# Mutating a minibinder against a cyclophilin-like fold protein

The target, a cyclophilin-like fold protein from Actinomycetes: MRKRFLRAVTAAVLMSLAACTTSRDAPTIAQTTAPPTPARTAVPAATATPTMTRTPMADTRLRFSTGDAGMVVRLNDSPTSRDLVSRLPLTLTFEDFAGREKISYLPERLTRDGSPGSAPGNGSLIYYVPWGNIGFFYDADGGYDDNLVTLGTVESGLEHIDRFEGRVTVAVIH

The starting binder: MSREERRERIEELRGRLTVEIEREGGIYTLTFTLPDEDDPDFTATVTIPEEDFEFNARREILQFLDKYLKYKEARQ

Predicted starting complex, target first:
Amino acid sequence: MRKRFLRAVTAAVLMSLAACTTSRDAPTIAQTTAPPTPARTAVPAATATPTMTRTPMADTRLRFSTGDAGMVVRLNDSPTSRDLVSRLPLTLTFEDFAGREKISYLPERLTRDGSPGSAPGNGSLIYYVPWGNIGFFYDADGGYDDNLVTLGTVESGLEHIDRFEGRVTVAVIH
Amino acid sequence: MSREERRERIEELRGRLTVEIEREGGIYTLTFTLPDEDDPDFTATVTIPEEDFEFNARREILQFLDKYLKYKEARQ
Repeated sequence: MRKRFLRAVTAAVLMSLAACTTSRDAPTIAQTTAPPTPARTAVPAATATPTMTRTPMADTRLRFSTGDAGMVVRLNDSPTSRDLVSRLPLTLTFEDFAGREKISYLPERLTRDGSPGSAPGNGSLIYYVPWGNIGFFYDADGGYDDNLVTLGTVESGLEHIDRFEGRVTVAVIH
Repeated sequence: MSREERRERIEELRGRLTVEIEREGGIYTLTFTLPDEDDPDFTATVTIPEEDFEFNARREILQFLDKYLKYKEARQ
């Protein structure tokens, strides 16, 4: 039972999201999505504000290493950046994304907790909330995205970006 | 494949992409399809909250196209 030829109906295909058309082919389908248990841990409860130990991060740097190549990133100060640091060191797998980024999905999601979105540039280290990945832009196309949280900027080693596929270790530099 | 070639292929694939969009209760559901002559159509479905739609839809499209390209590369 191959999907129905109805897919073709997508002639309606209105297509290109770039058009931002207000497609209305579909009535209501998921409206009923019950919210997740709302009570999912309000992260907030966490803690622990303690959390918000706003120790200055002004000079916190990470090293990403693969083989004999390395990149050094200077982190900004955000709840998301602090959360990343709390998980390090890590060994991650990076892959190219769309010829514009090198990305790695984290083993656990980072907190968003009020960290702002951004319009990343080349050399930005980001966290993309919907997929739970970090990544480096090396050919950014400039769009603002509320769910692209910038964590920092590469200070050195971006010329090695092509080497960043496969196993990469990440650690704080003191 | 070079980074430039990958970007060019992504653009070419985007020209053949079909996107079906449904909206319900503040949620957009997007279904992506790329026809493939030798294999079943390559498809995926994602949901995006209305307030994120214009921002996140671009990356979902890119992810879908990038996955297709990687799928085809693995079979060459």

Every structure and change in binding described here is a prediction, not a measurement.

## R to Q at position 6, V to I at 19, D to E at 41, E to K at 60

Judge this variant against the starting binder, our first template: does predicted binding drop?

Result: Yes, sharply, and no reliable complex emerges. In the template, R6 forms a salt bridge with target D96, and E60 hydrogen-bonds to target W131. Disrupting these may matter more than the conservative mutations at 19 and 41, which have no steady contacts.

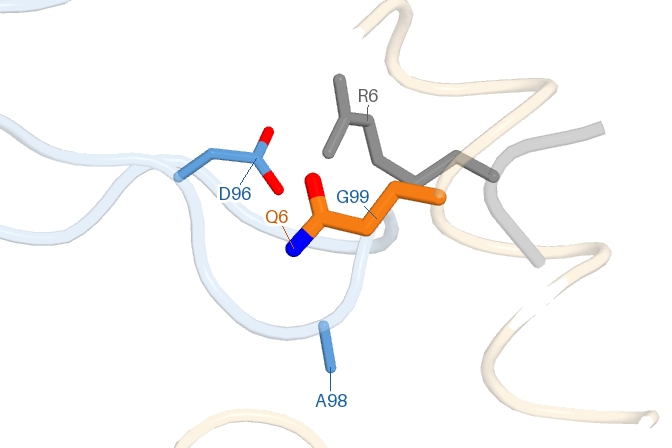
R to Q at position 6 near target D96, A98 and G99, with old side chains gray, new ones orange and target residues blue. Throughout, dashed lines are the polar contacts of just the one model drawn; the text follows the consensus of the predictions, so the two can differ.

## I to V at position 10, E to D at 11, T to E at 47, N to Q at 56

With these mutations, would the modelled complex be more or less stable?

Result: More stable, so this becomes the template. The binder shifts, and two shortened side chains on its first helix find partners: V10 packs against target A98, and D11 pairs with target R100. Position 56 trades hydrogen bonds to target Y128 and N147 for packing on P130, while binder E47 makes no steady contact. The first helix may fit more snugly, but no mutation is tested alone.

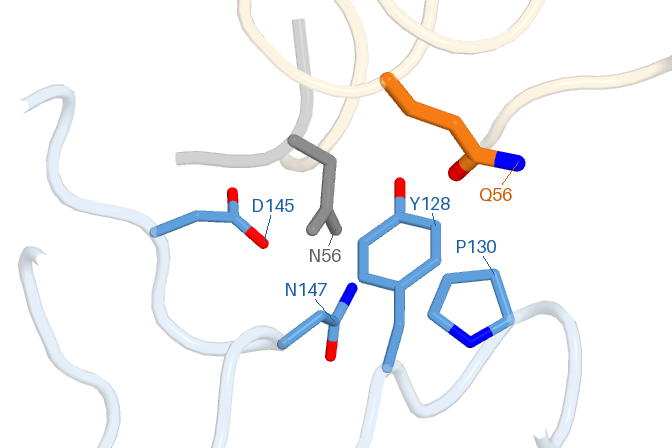
N to Q at position 56, with target Y128, P130, D145 and N147.

## Y to K at position 28, E to M at 50, Q to G at 56, L to D at 62

Suppose someone swapped these in. Would that upgrade predicted binding?

Result: No, it is a large downgrade. Binder G56 gives up target P130, and D62 puts a charge against the ring of target F97, probably a poor substitute for leucine. Positions 28 and 50 have little contact either way.

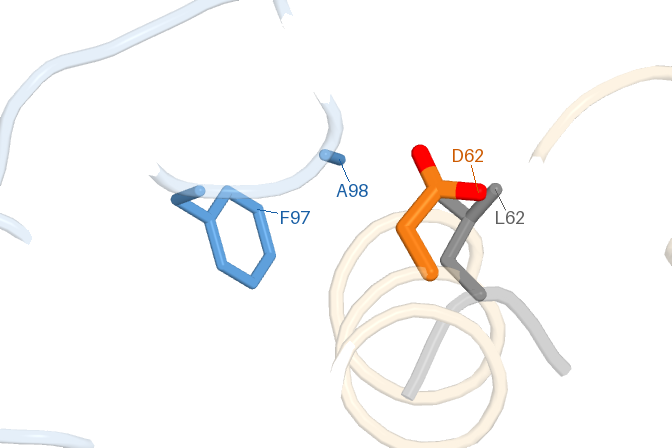
L to D at position 62 by target F97 and A98, with the old binder overlaid on the new pose.

## R to Y at position 7, F to I at 55, L to Y at 62

Is this variant worth synthesizing for tighter binding?

Result: No, it is predicted to bind far worse. The binder docks differently: position 7 loses its salt bridge to target D139 and lands among F97, E101, Y128 and W131. Binder I55 moves to target P107, and Y62 to target Y105 and W131. The new aromatic contacts apparently cannot replace the original arrangement.

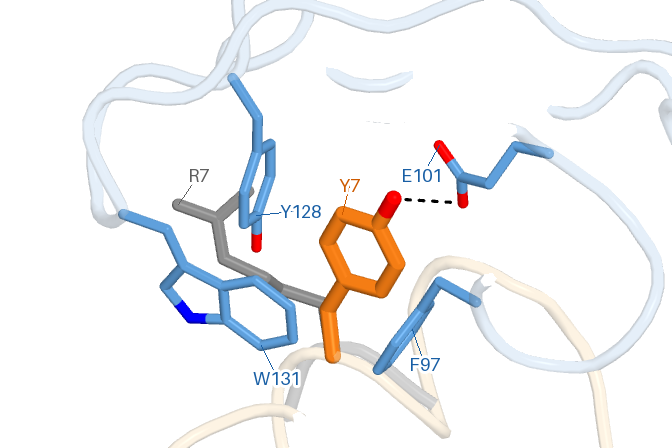
R to Y at position 7 by target F97, E101, Y128 and W131, with the old binder overlaid on the new pose.

## R to K at position 7, R to K at 58, Q to M at 63

Judge this variant: does predicted binding drop?

Result: No, it holds steady, and the template stays. Binder K7 keeps the salt bridge to target D139, and K58 adds one to target D141. Binder M63 still packs on target F97 and W131 but cannot keep the hydrogen bond to Y105. Gains and losses may cancel.

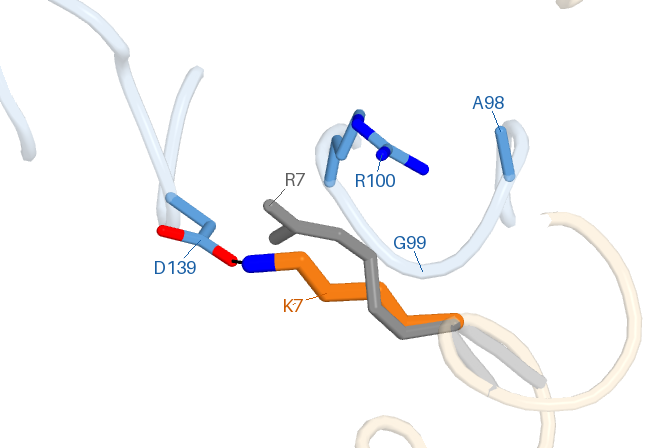
R to K at position 7 by target R100 and D139, with the old binder overlaid on the new pose.

## R to K at position 7, Y to S at 28, R to F at 59

Would these mutations make the modelled complex more or less stable?

Result: Less stable, with a different docking. On the binder's second helix, F59 retains packing against target Y128 and W131 but loses the salt bridge to E101. That loss is the likeliest cause, since K7 was tolerated earlier and position 28 only grazed the target.

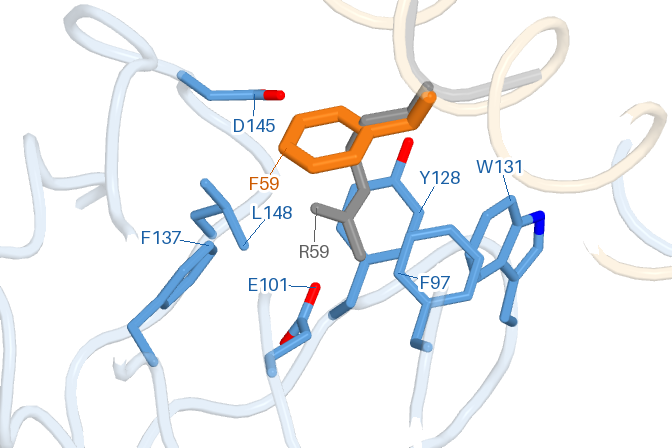
R to F at position 59 by target E101, Y128 and W131, with the old binder overlaid on the new pose.

## V to T at position 19, Y to F at 28, E to M at 54, Q to W at 63

Would swapping these in upgrade predicted binding?

Result: No, it is more of a wash. Although the binder sits differently, W63 still packs on target F97 and W131, again suggesting that the hydrogen bond to Y105 is dispensable. The other three positions make no steady contact.

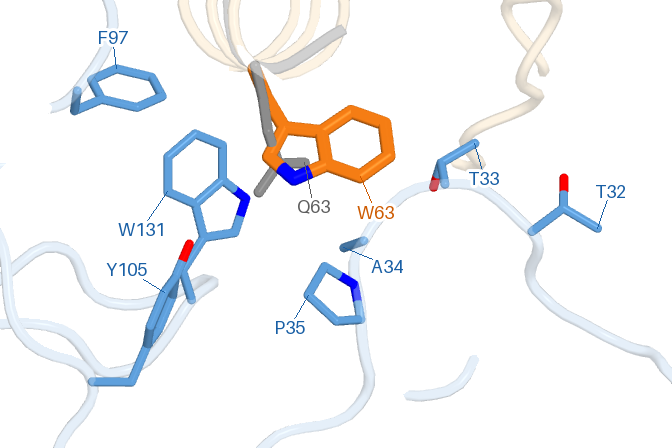
Q to W at position 63 by target F97, Y105 and W131, with the old binder overlaid on the new pose.

## V to R at position 10, R to E at 59, K to Y at 70

Is this one worth making for tighter binding?

Result: No, predicted binding is far worse, with no dependable docking. In the template, R59 and K70 pair with target E101 and E95. Both positive charges disappear, and binder E59 would probably repel its former partner. A bulky arginine at 10 may also crowd target A98.

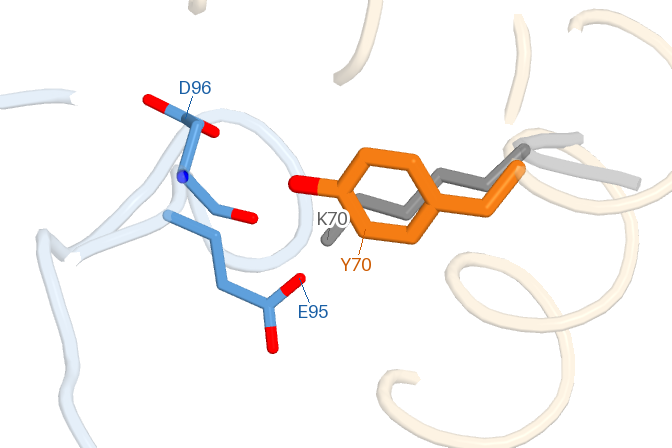
K to Y at position 70 by target E95 and D96, with the variant overlaid on the earlier pose.

## E to T at position 54, Q to N at 63, D to K at 66

Judge this variant: does predicted binding fall?

Result: Yes, steeply, and the binder finds no clear placement. Binder D66 had accepted a hydrogen bond from the backbone of target A98, which a lysine side chain cannot do. Binder N63 may be too short to cover target F97 and W131. Position 54 had no steady contact.

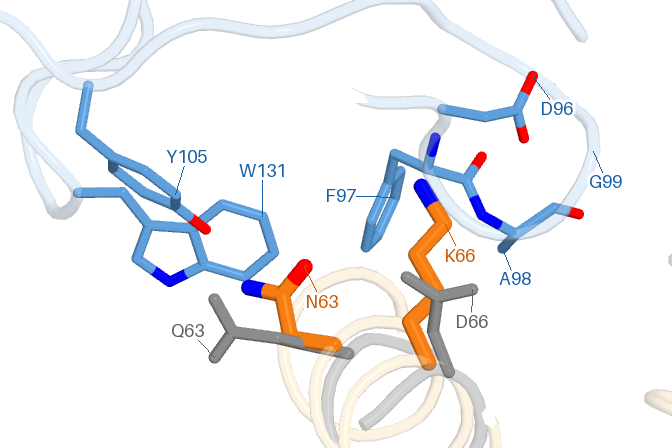
D to K at position 66 and Q to N at 63 by target F97, A98 and W131, with the variant overlaid on the earlier pose.

## R to Q at position 59, E to R at 60, L to I at 62

Would the modelled complex be more or less stable with these?

Result: Much less stable, with no trustworthy structure. The mutations remove the charge facing target E101, replace the hydrogen-bond acceptor for W131 and reshape the side chain against F97. Any of these could be responsible.

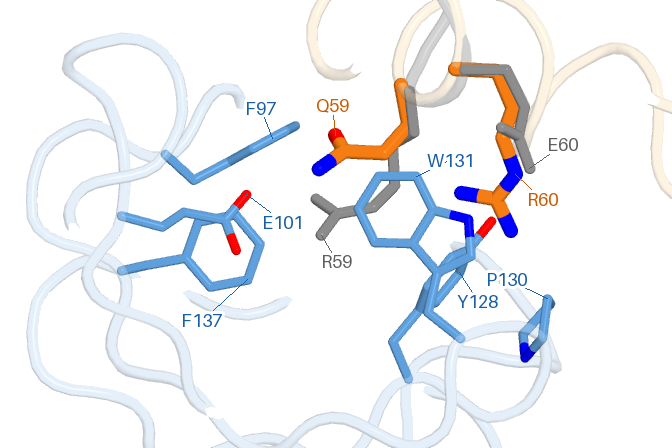
R to Q at position 59 and E to R at 60 by target E101 and W131, with the variant overlaid on the earlier pose.

## R to E at position 6, R to Y at 7, D to E at 66

Suppose these went in. Is that a predicted upgrade?

Result: No, a major downgrade, with no convincing complex. Binder E6 would bring a negative charge near target D96, and Y7 cannot form a salt bridge with target D139. The longer acid at 66 may also misalign the hydrogen bond to target A98.

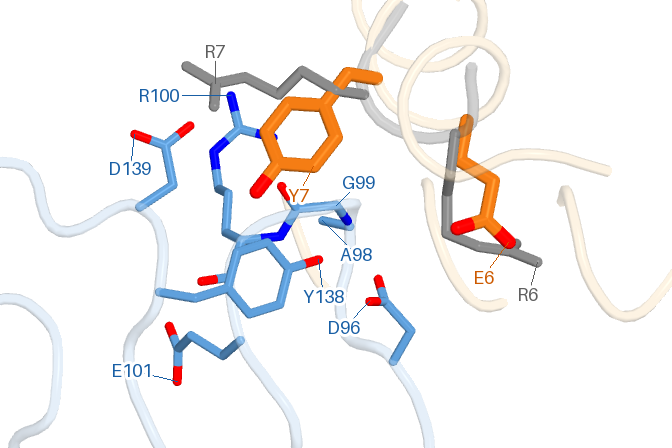
R to Y at position 7 and R to E at 6 by target D96, R100 and D139, with the variant overlaid on the earlier pose.

## R to Y at position 14, R to L at 59, I to R at 61

Does this variant merit synthesis for tighter binding?

Result: No, it is expected to bind worse. Binder L59 packs on target Y128 and W131 but cannot pair with E101. Removing binder R14 from beside the similarly charged target R100 apparently does not compensate, and position 61 has no steady contact.

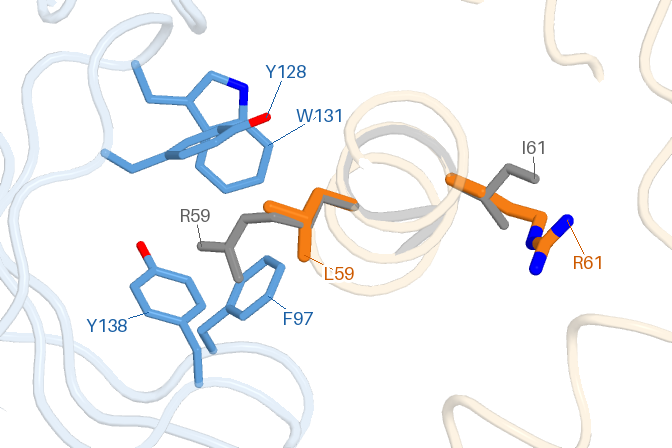
R to L at position 59 and I to R at 61, with target F97, Y128, W131 and Y138 and the old binder overlaid on the new pose.

## R to Y at position 7, R to K at 14, G to D at 15, F to M at 53

Judge this variant: does computed binding drop?

Result: Yes, heavily, and the docking changes. Binder Y7 hydrogen-bonds to target R100 but forfeits the salt bridge to D139, a plausible cause. Binder K14 remains near that same target arginine, D15 finds no partner, and position 53 loses its packing on target L14.

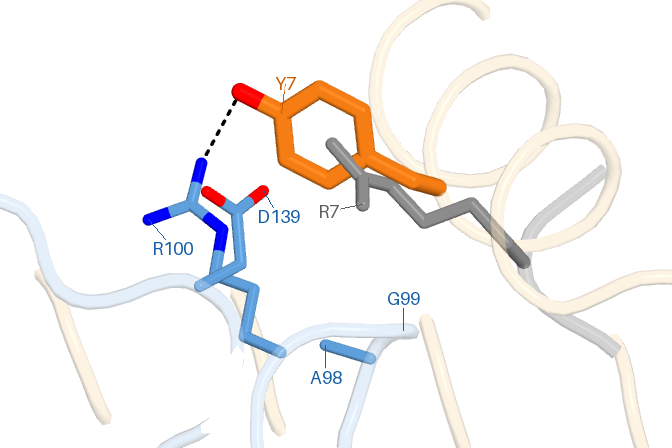
R to Y at position 7, with target A98, G99, R100 and D139.

## F to G at position 55, Q to M at 63, R to K at 75

Would these mutations leave the modelled complex more or less stable?

Result: More stable, and this becomes the template. Binder M63 lies against target F97 and W131, a natural setting for a flexible, nonpolar side chain. Binder G55 loses packing on target Y128 and L148, and K75 makes no steady contact. Since M63 also appeared in a neutral variant, the contacts do not fully explain the gain.

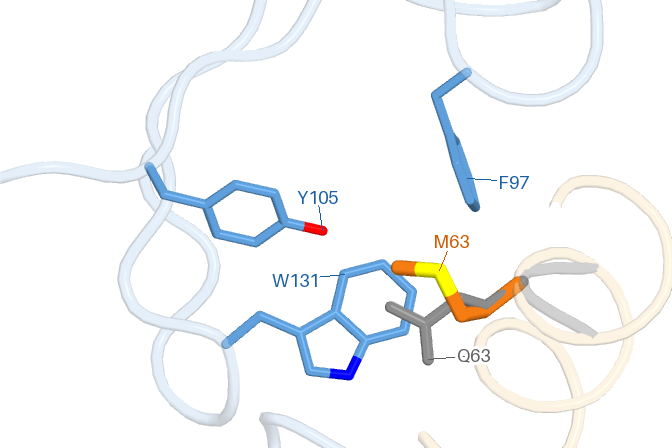
Q to M at position 63 by target F97, Y105 and W131, with the old binder overlaid on the new pose.

## R to G at position 14, R to Q at 59, M to S at 63, K to A at 70

Would this swap upgrade predicted binding?

Result: No, it is a severe downgrade, with no reliable docking. The charges pairing with target E101 and E95 are gone, and serine offers little surface to target F97 and W131. Glycine at 14 could also loosen the binder's first helix.

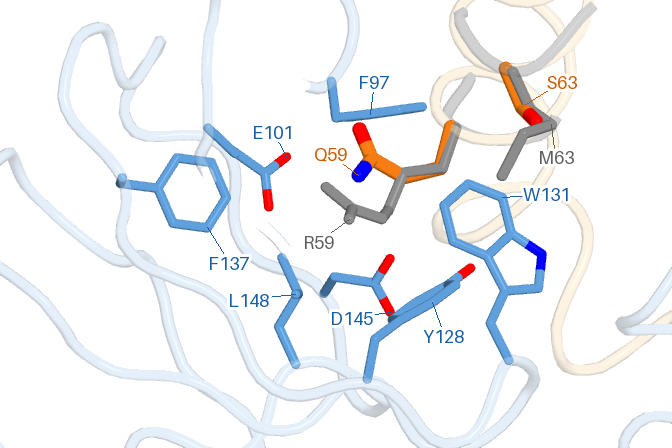
R to Q at position 59 and M to S at 63 by target F97, E101 and W131, with the variant overlaid on the earlier pose.

## D to S at position 41, A to V at 44, R to K at 59, L to M at 62

Is this variant worth synthesizing to tighten binding?

Result: No, it is predicted to bind worse. Binder K59 keeps the salt bridge to target E101 but loses contact with L148, hinting that arginine's shape matters alongside its charge. Binder M62 keeps its packing and adds target A98, while positions 41 and 44 have no steady contacts. The cause remains uncertain.

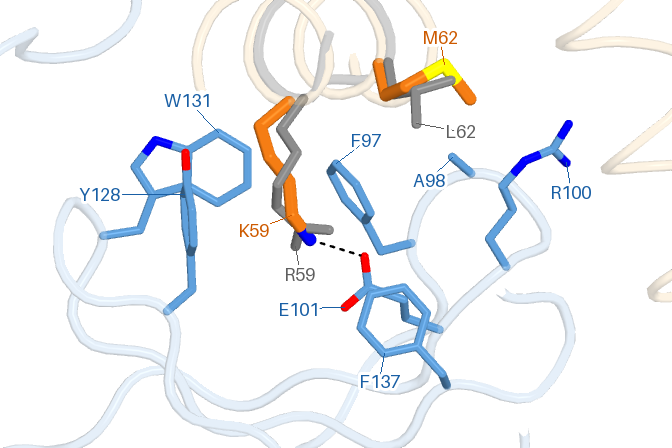
R to K at position 59 and L to M at 62 by target F97, E101 and W131, with the old binder overlaid on the new pose.

## R to W at position 7, R to D at 14, Q to F at 56, R to Y at 58

Judge this variant: does predicted binding decline?

Result: Yes, greatly. Binder W7 loses the salt bridge to target D139, and as the binder shifts, its D11 parts from target R100. Binder F56 stays on target P130, D14 and Y58 meet target F5, and Y58 hydrogen-bonds to target D141. These contacts seem insufficient to replace the two charge pairs.

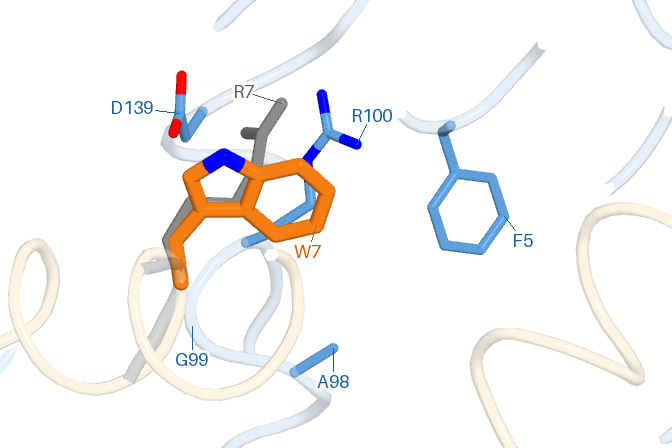
R to W at position 7 by target F5, R100 and D139, with the old binder overlaid on the new pose.

## F to L at position 32, D to E at 38, D to N at 52

With these, would the modelled complex be more or less stable?

Result: About equally stable, so the template stays. Binder N52 preserves the hydrogen bond to target N147, which apparently needs no charge. Positions 32 and 38 have no steady target contact.

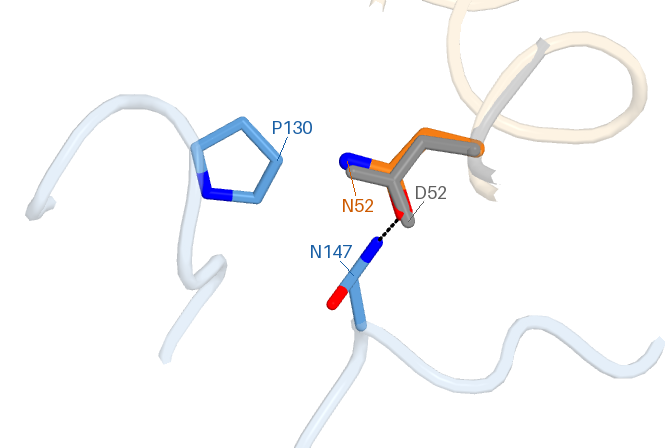
D to N at position 52 by target P130 and N147, with the old binder overlaid on the new pose.

## The final design and what the target wants

The best design is the template carrying V10, D11, E47, G55, Q56, M63 and K75. It is predicted to bind far better than the starting binder, with a confidently modelled interface.

Final sequence: MSREERRERVDELRGRLTVEIEREGGIYTLTFTLPDEDDPDFTATVEIPEEDFEGQARREILMFLDKYLKYKEAKQ

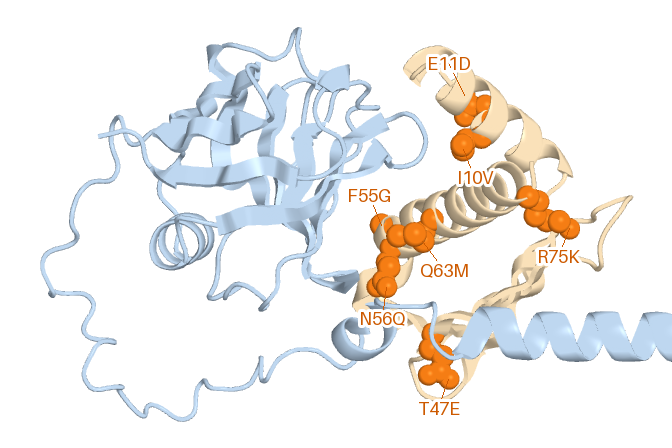
The final complex, with the target pale blue, the binder pale orange and side chains that differ from the start as orange spheres.

The predictions favor two helices that combine charge pairing with aromatic packing, although mutations always came in groups, so each preference is an inference. On the binder's first helix, they favor positive side chains at 3, 6 and 7, facing target D162, D96 and D139, though position 3 was never varied. A small nonpolar residue at 10 suits target A98, and an acid at 11 suits target R100.

On the second helix, they favor R59 reaching target E101 across Y128 and W131, with L62 and a long side chain such as M63 covering target F97. Binder E60 and D66 supply hydrogen-bond acceptors for target W131 and the A98 backbone, Q56 rests on target P130, and K70 pairs with target E95.

The predictions argue against aromatics at binder position 7, replacing R59 or L62, short polar residues at 63, and reversing the charges that pair with the target's acids.